Engineer: The target is a bacterial RimI-like enzyme, annotated as a ribosomal protein S18 acetylase: MHDHVTTGFALRPARLDDIDGIFHVRTSVRENALSLDALAALGITPASIAQMVQDAPCAWVACDGPTVVGFSMVDLDEGALFAAFVLPSHEGRGIGKALVAPAEHALFARHPVAWLETARGSRAEGFYRRLGWGQASDIGGGDIRLEKQRP

The starting design is a 93-residue minibinder: MLALFSPDDPALRPTDEEIIELAEEAKKLDDGELSFSMRLTYGGRKVRARLTGRIVSRRRVSRDYYRVRVRYRVYIDGEEYVLIIRLFVPRER

Predicted complex (target, then binder):
Amino acid sequence: MHDHVTTGFALRPARLDDIDGIFHVRTSVRENALSLDALAALGITPASIAQMVQDAPCAWVACDGPTVVGFSMVDLDEGALFAAFVLPSHEGRGIGKALVAPAEHALFARHPVAWLETARGSRAEGFYRRLGWGQASDIGGGDIRLEKQRP
Amino acid sequence: MLALFSPDDPALRPTDEEIIELAEEAKKLDDGELSFSMRLTYGGRKVRARLTGRIVSRRRVSRDYYRVRVRYRVYIDGEEYVLIIRLFVPRER
Repeated sequence: MHDHVTTGFALRPARLDDIDGIFHVRTSVRENALSLDALAALGITPASIAQMVQDAPCAWVACDGPTVVGFSMVDLDEGALFAAFVLPSHEGRGIGKALVAPAEHALFARHPVAWLETARGSRAEGFYRRLGWGQASDIGGGDIRLEKQRP
Repeated sequence: MLALFSPDDPALRPTDEEIIELAEEAKKLDDGELSFSMRLTYGGRKVRARLTGRIVSRRRVSRDYYRVRVRYRVYIDGEEYVLIIRLFVPRER
């Protein structure tokens, strides 16, 4: 059975009621997993993320009924894709691609070039390259920067 | 995808506790460098490391927070490694 891009989930801008769900997704992924304590030490907390969501239209969620199953976030001023994560239970359904699309649209409303940083050789790198991100450059520490041009 | 930790050698794999310590040390940085020693997980083993950290970028991301990138030079047994961490730091009020 072929998996193609579907809308068996609701995609919308994030709002404050979504913050707990966003953190649930972030701490449930298998790759790049971090505990809540480690995220908090890095300043990634419900308070800091809520403020980013309030201060700008910079985040989106994918919902399966009442449940947040994925999210994406951007830095609109810098032109960067910060995050795109999907619960393991919902991978392979086109949700990641669906989350990145509005993020790209928001970035390209302000910037002719958007960028992101990801680990060299990771599944995430492959995912972004399939979405048209490229022009890789080394940024040290085992990371690369990928870029995408405004269509 | 937030790339929060970026070591230049995949054998350098800090535990959660080590990440917390690195983040707390990073919060002490200003425009200079900070040096300290800690135990880090390298190749699956705890090793003694000497670290020198500095802020390599700071950028406002909301009214009350900066996104900060810190580069640590990490010395283990005479070899140097690089570790970049990214964190949100409150603005001074």

What does the site look like?

Analyst: The target offers hydrophobic side chains such as L42, I44, M52 and F82, polar helix positions including R26, Q51 and D55, and the acidic E117 and D143. All structures and binding effects here are computed, not measured, and may be mistaken.

Engineer: Every swap is in the binder, and each candidate is compared with the working design, the best so far. Estimate the effect of P to V at position 7 with F to I at position 88.

Analyst: Binding likely improves, so this becomes the working design. Strand residue I88 keeps the backbone hydrogen bond to target L42 and the contacts with G43 and I44, though it no longer reaches M52. Binder position 7 shifts its backbone bond from target G142 to G141, where binder S6 also gains a bond. Either swap could be responsible.

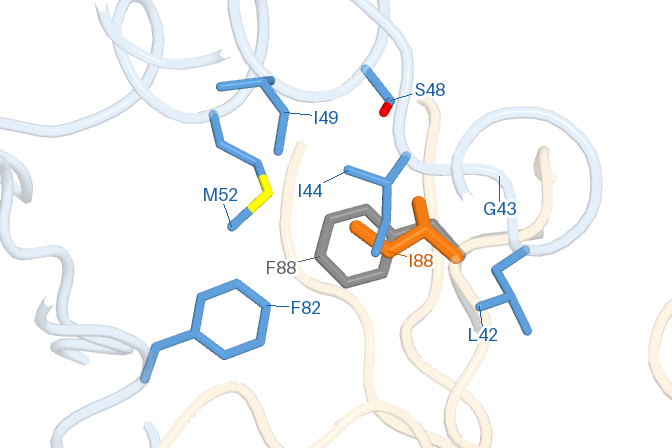
F to I at position 88 near target L42, G43, I44 and M52, with the old side chain gray, the new one orange and target residues blue. In every panel, a dashed line is a polar contact in that particular model; a bond that most other predictions lack is treated as absent in the text.

Engineer: What do R to Y at position 86 and I to Y at position 88 do to the interaction?

Analyst: They are predicted to loosen it. In the strand, R86 forms salt bridges with target E117 and D143, whereas neutral Y86 only hydrogen-bonds to E117. Y88 reaches target M52, but that may not repay the lost charge pairing.

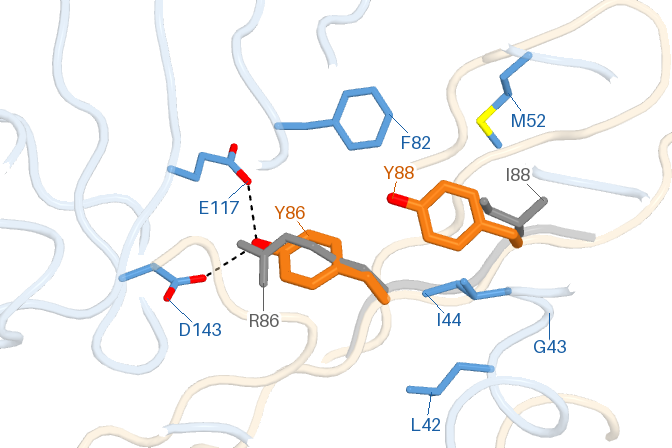
R to Y at position 86 and I to Y at position 88, with target I44, M52, E117 and D143.

Engineer: Does the binder stick better with L to V at position 4, I to M at position 20, R to V at position 86 and I to H at position 88?

Analyst: No, predicted binding is worse. Binder V4 and M20 keep their predecessors' contacts, and H88 adds target F82. V86, however, cannot form the salt bridges, a plausible cause among the four swaps.

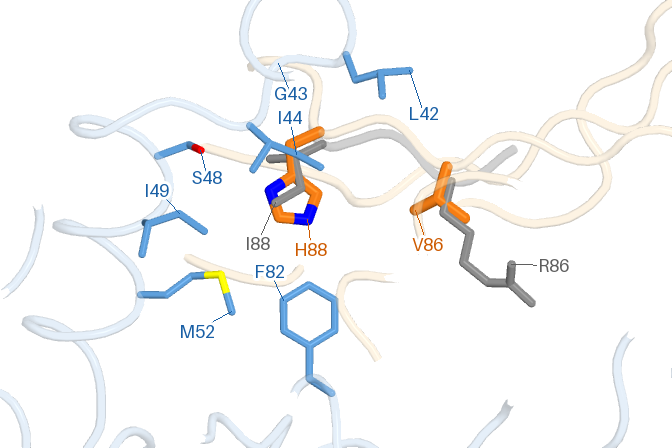
R to V at position 86 and I to H at position 88, near target L42, I44 and F82.

Engineer: Estimate the effect of D to Q at position 16, R to D at position 69, R to Y at position 86 and I to H at position 88.

Analyst: They likely impair binding. Helix residue Q16 extends its contacts from target S35 to A33 and L34. But removing both binder arginines gives up their salt bridges to target E117 and D143, which probably matters more.

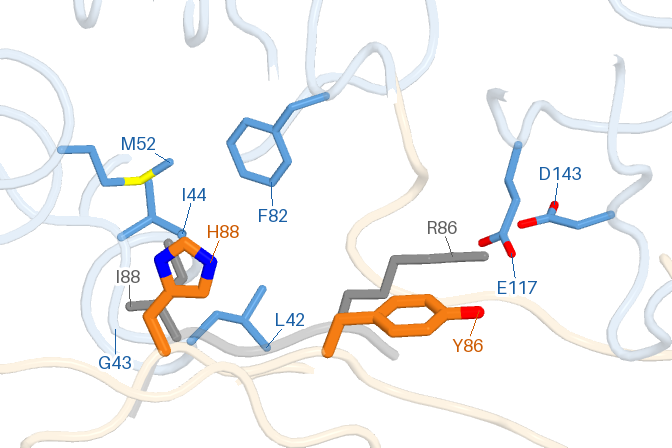
R to Y at position 86 and I to H at position 88, with target L42, I44, E117 and D143.

Engineer: What does D to L at position 64 do?

Analyst: It loosens the modelled interaction. Loop residue D64 hydrogen-bonds to target Q51 through both backbone and side chain; leucine merely rests against it. Binder S62 also loses its bond to Q51, and R63 its salt bridge to target D55. Aspartate appears to organize this whole turn.

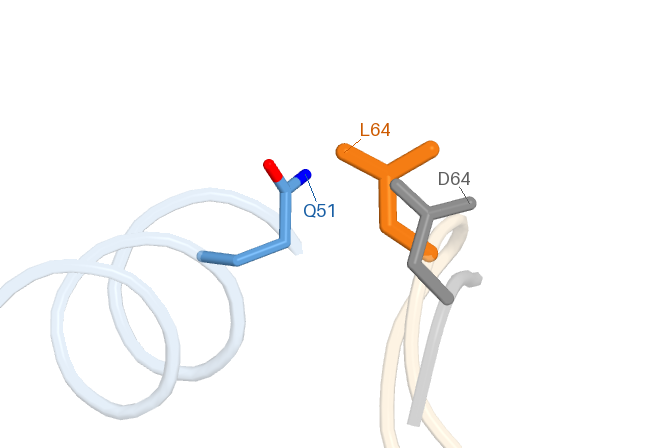
D to L at position 64 beside target Q51.

Engineer: Is binding stronger with V to K at position 7, V to I at position 61, S to Q at position 62 and D to E at position 64?

Analyst: No, it is expected to weaken. Binder K7 keeps the backbone bond to target G141, while I61 only grazes M52. Binder Q62 and E64 both lose hold of target Q51, suggesting that longer polar side chains fit this turn poorly.

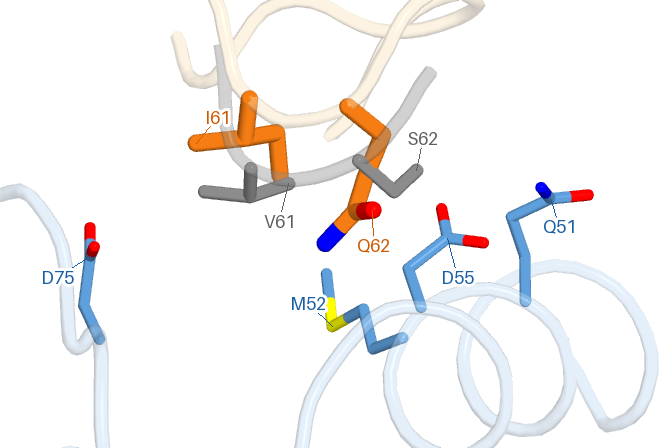
V to I at position 61 and S to Q at position 62, near target Q51, M52 and D55.

Engineer: Estimate the effect of L to G at position 4.

Analyst: It likely improves binding, and it is carried forward. Loop residue L4 lies against target L34, L42 and I44, and glycine gives up most of that. However, binder L2 now reaches target I44 and M52, and M1 trades its hydrogen bond to Y128 for one to the F82 backbone. Glycine's small size and flexibility may let the N-terminus settle more favorably.

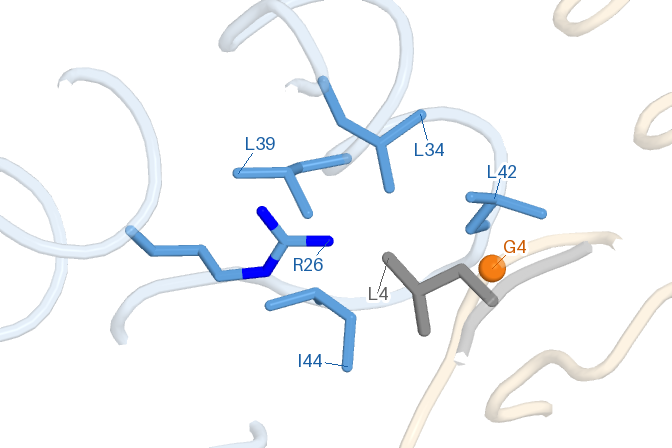
L to G at position 4 near target L34, L42 and I44.

Engineer: What happens with V to I at position 61, I to L at position 85, R to K at position 86 and L to M at position 87?

Analyst: The predicted interaction tightens, and all four join the working design. Binder L85 and M87 still meet target L42, I61 keeps M52 but not F82, and K86 retains the salt bridge to D143 but not E117. Elsewhere, binder L2 leaves target M52 and gains I49, F71 and a backbone bond to R26. That seating may explain the gain, but no single swap can be credited.

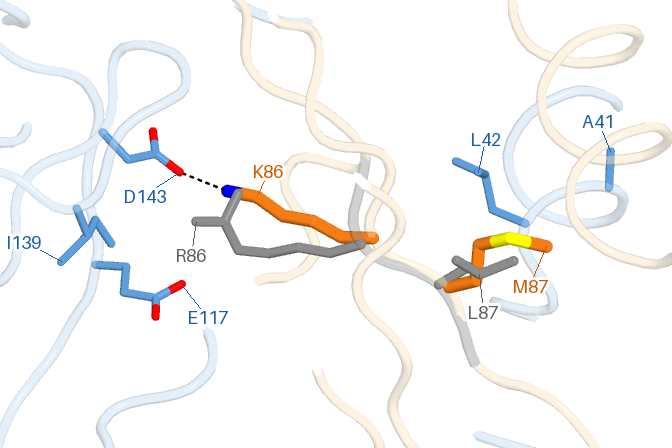
R to K at position 86 and L to M at position 87, with target L42, E117 and D143.

Engineer: Does it stick better with M to I at position 1, L to V at position 2, K to M at position 27 and I to V at position 61?

Analyst: No, modelled binding is worse. Binder L2 nestles among target I44, I49, F71, F82, A83 and F85, whereas the shorter V2 makes only a backbone bond to F82. Helix residue M27 also cannot replace lysine's hydrogen bond to the target A41 backbone. Both losses could contribute.

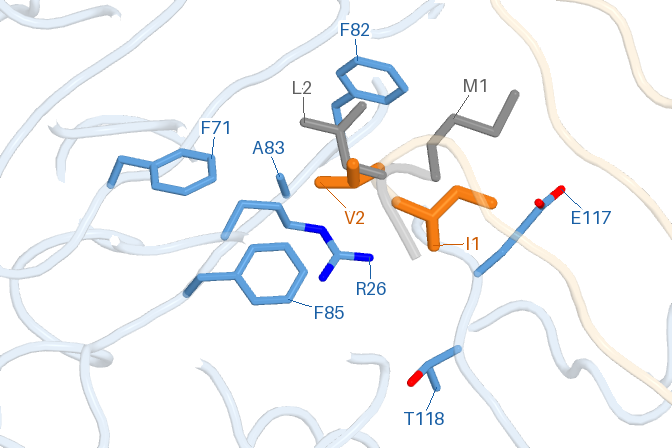
M to I at position 1 and L to V at position 2, near target R26, F71, F82 and F85.

Engineer: Estimate the effect of A to F at position 3, A to I at position 23, D to E at position 64 and M to F at position 87.

Analyst: They likely impair binding substantially. Binder F3 lands on target I44 and F82, while L2 loses I44, I49 and R26, so the ring may be displacing it. Binder E64 also drops the hydrogen bonds to target Q51. The binder's I23 and F87 keep the old contacts.

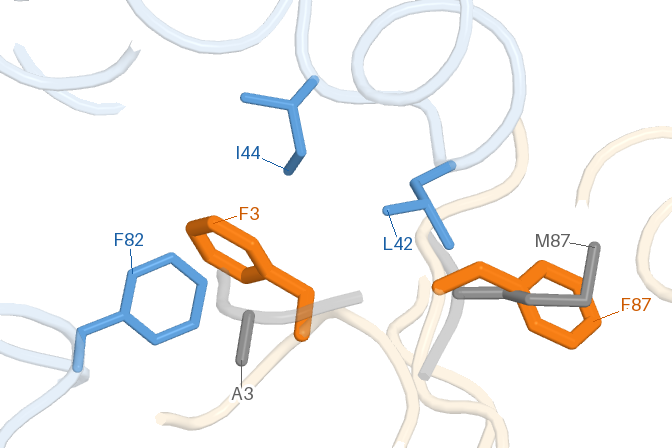
A to F at position 3 and M to F at position 87 near target L42, I44 and F82, with the old binder laid onto the new pose.

Engineer: What do M to R at position 87 and I to G at position 88 do?

Analyst: They loosen the predicted interaction greatly. Binder G88 keeps the backbone bond to target L42 but has no side chain to cover G43 and I44, and R87 brings a charge beside the hydrophobic L42. Binder L2 loses target I49 and F71 too. Nonpolar bulk at this strand end seems valuable.

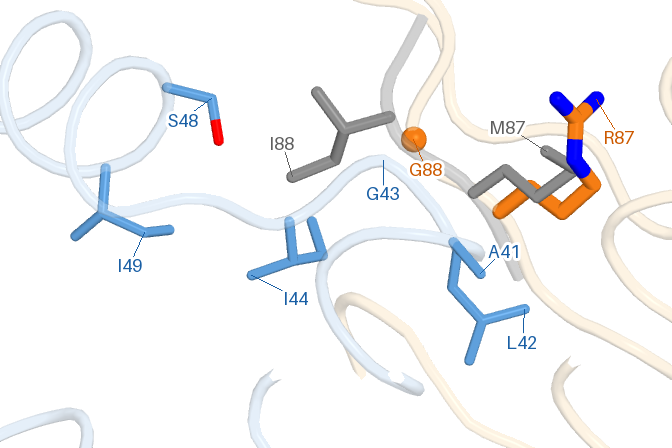
M to R at position 87 and I to G at position 88, by target L42, G43 and I44.

Engineer: Does I to M at position 61 help it stick?

Analyst: No, predicted binding stays roughly level, so I61 remains. Methionine keeps this strand position against target M52 and adds S48, while binder S62 loses its M52 contact. Either hydrophobic side chain seems adequate.

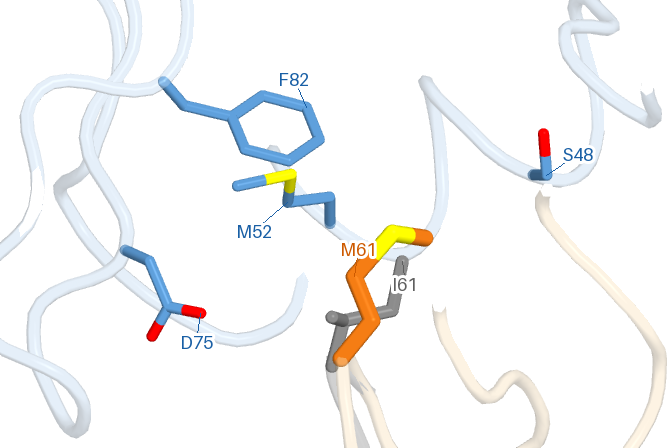
I to M at position 61 near target S48 and M52.

Engineer: Estimate the effect of R to K at position 67.

Analyst: It likely maintains binding, and the working design keeps R67. That strand residue leans on target F82, whereas lysine forms salt bridges with D75 and E78. Exposed charge pairs compete with water, which may be why they bring no net gain.

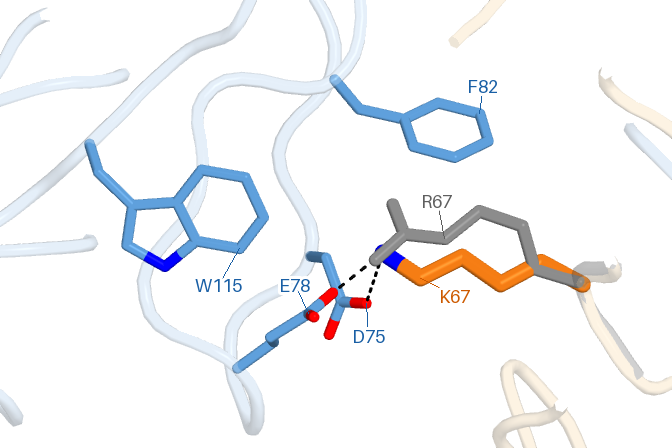
R to K at position 67 among target D75, E78 and F82.

Engineer: What do M to F at position 1 and S to W at position 62 do?

Analyst: The interaction is expected to loosen. Both rings add contacts, binder F1 with target L81, L116 and E117, and W62 with M73 and F82. But the serine's hydrogen bond to target Q51 goes, and binder L2 loses R26, I49 and F71. The added bulk may cost better contacts than it supplies.

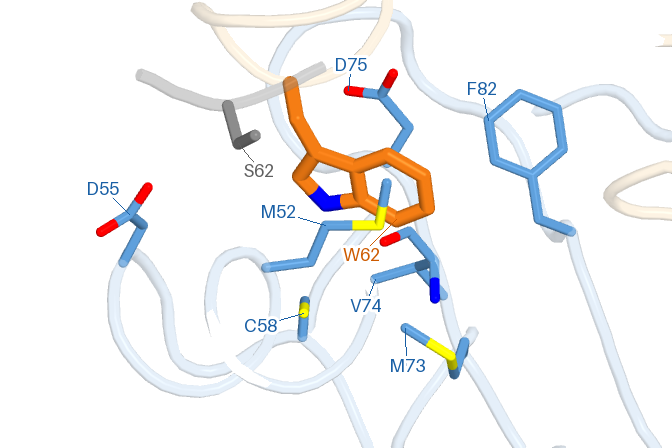
S to W at position 62 near target M52, M73 and F82.

Engineer: Is binding better with R to Y at position 67 and R to P at position 69?

Analyst: No, it is predicted to stay about the same, and neither is adopted. These strand positions lose the contact with target F82 and the salt bridge to E117, while binder R59 gains one to D75. Both replaced arginines look dispensable here.

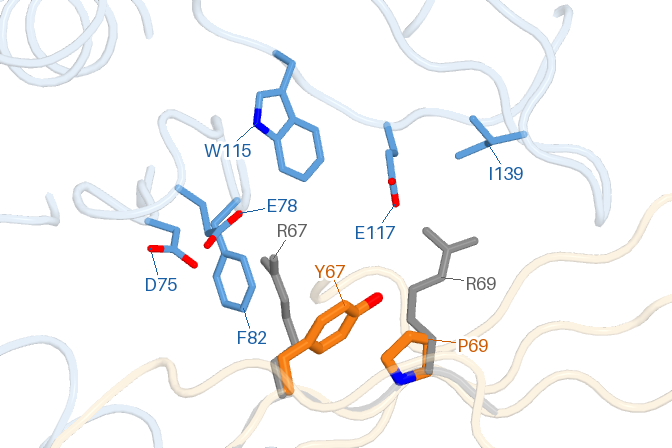
R to Y at position 67 and R to P at position 69, near target F82 and E117.

Engineer: Estimate the effect of L to E at position 2, A to D at position 3, A to L at position 23 and S to V at position 62.

Analyst: They likely impair binding severely. Binder E2 abandons the hydrophobic pocket for a hydrogen bond to target N32, probably because burying a charge is costly. Binder D3 gains a salt bridge with target R26, apparently too little to compensate. V62 loses the bond to target Q51, while L23 keeps the old contacts with A41 and L42.

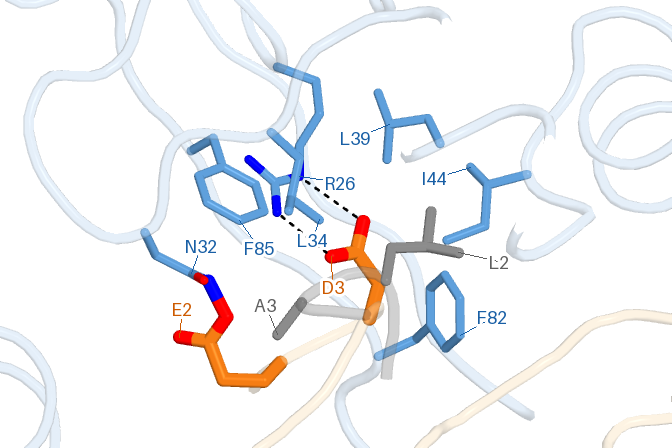
L to E at position 2 and A to D at position 3 near target R26, N32, I44 and F82, with the old binder laid onto the new pose.

Engineer: What do D to E at position 16 and S to A at position 62 do?

Analyst: Nothing notable; the modelled interaction holds, and the working design is unchanged. Binder E16 preserves the hydrogen bonds to target S35. A62 still touches target Q51 and M52 without serine's hydrogen bond, so small size may matter more there than the hydroxyl.

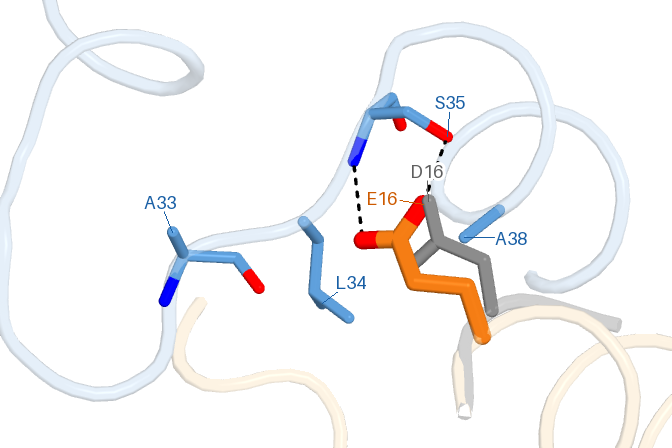
D to E at position 16 beside target L34 and S35.

Engineer: Which design comes out best overall?

Analyst: The one carrying V7, I88, G4, I61, L85, K86 and M87, predicted to bind far better than the start, with a confidently modelled interface: MLAGFSVDDPALRPTDEEIIELAEEAKKLDDGELSFSMRLTYGGRKVRARLTGRIVSRRRISRDYYRVRVRYRVYIDGEEYVLILKMIVPRER

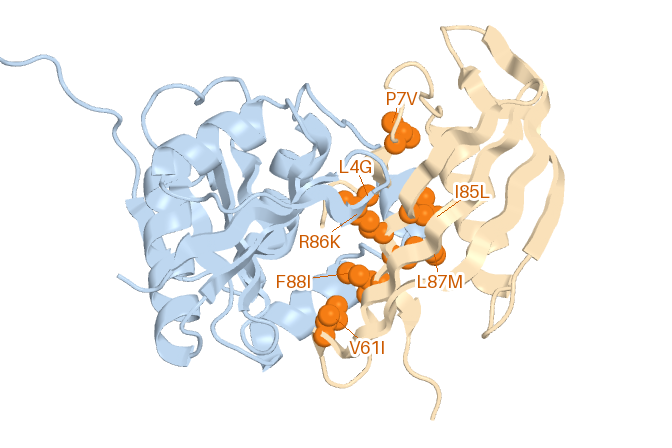
The final complex, with the target pale blue, the binder pale orange and side chains that differ from the start as orange spheres.

Engineer: What does this target want from a binder?

Analyst: The predictions favor leucine at binder position 2, seated among target I44, I49, F71, F82 and F85, with alanine at 3 and glycine at 4. They favor nonpolar residues at 85, 87 and 88 around target L42 and I44, and a positive charge at 86 facing D143. At the turn, they favor a small residue at 62 and aspartate at 64 against target Q51. Binder positions 16, 61, 67 and 69 appear more tolerant.

Though mostly tested in combination, the changes to avoid are a shorter or charged residue at 2, aromatic bulk at 1 or 3, larger residues at 62, replacing D64, neutralizing 86, and pairing a charge at 87 with glycine at 88.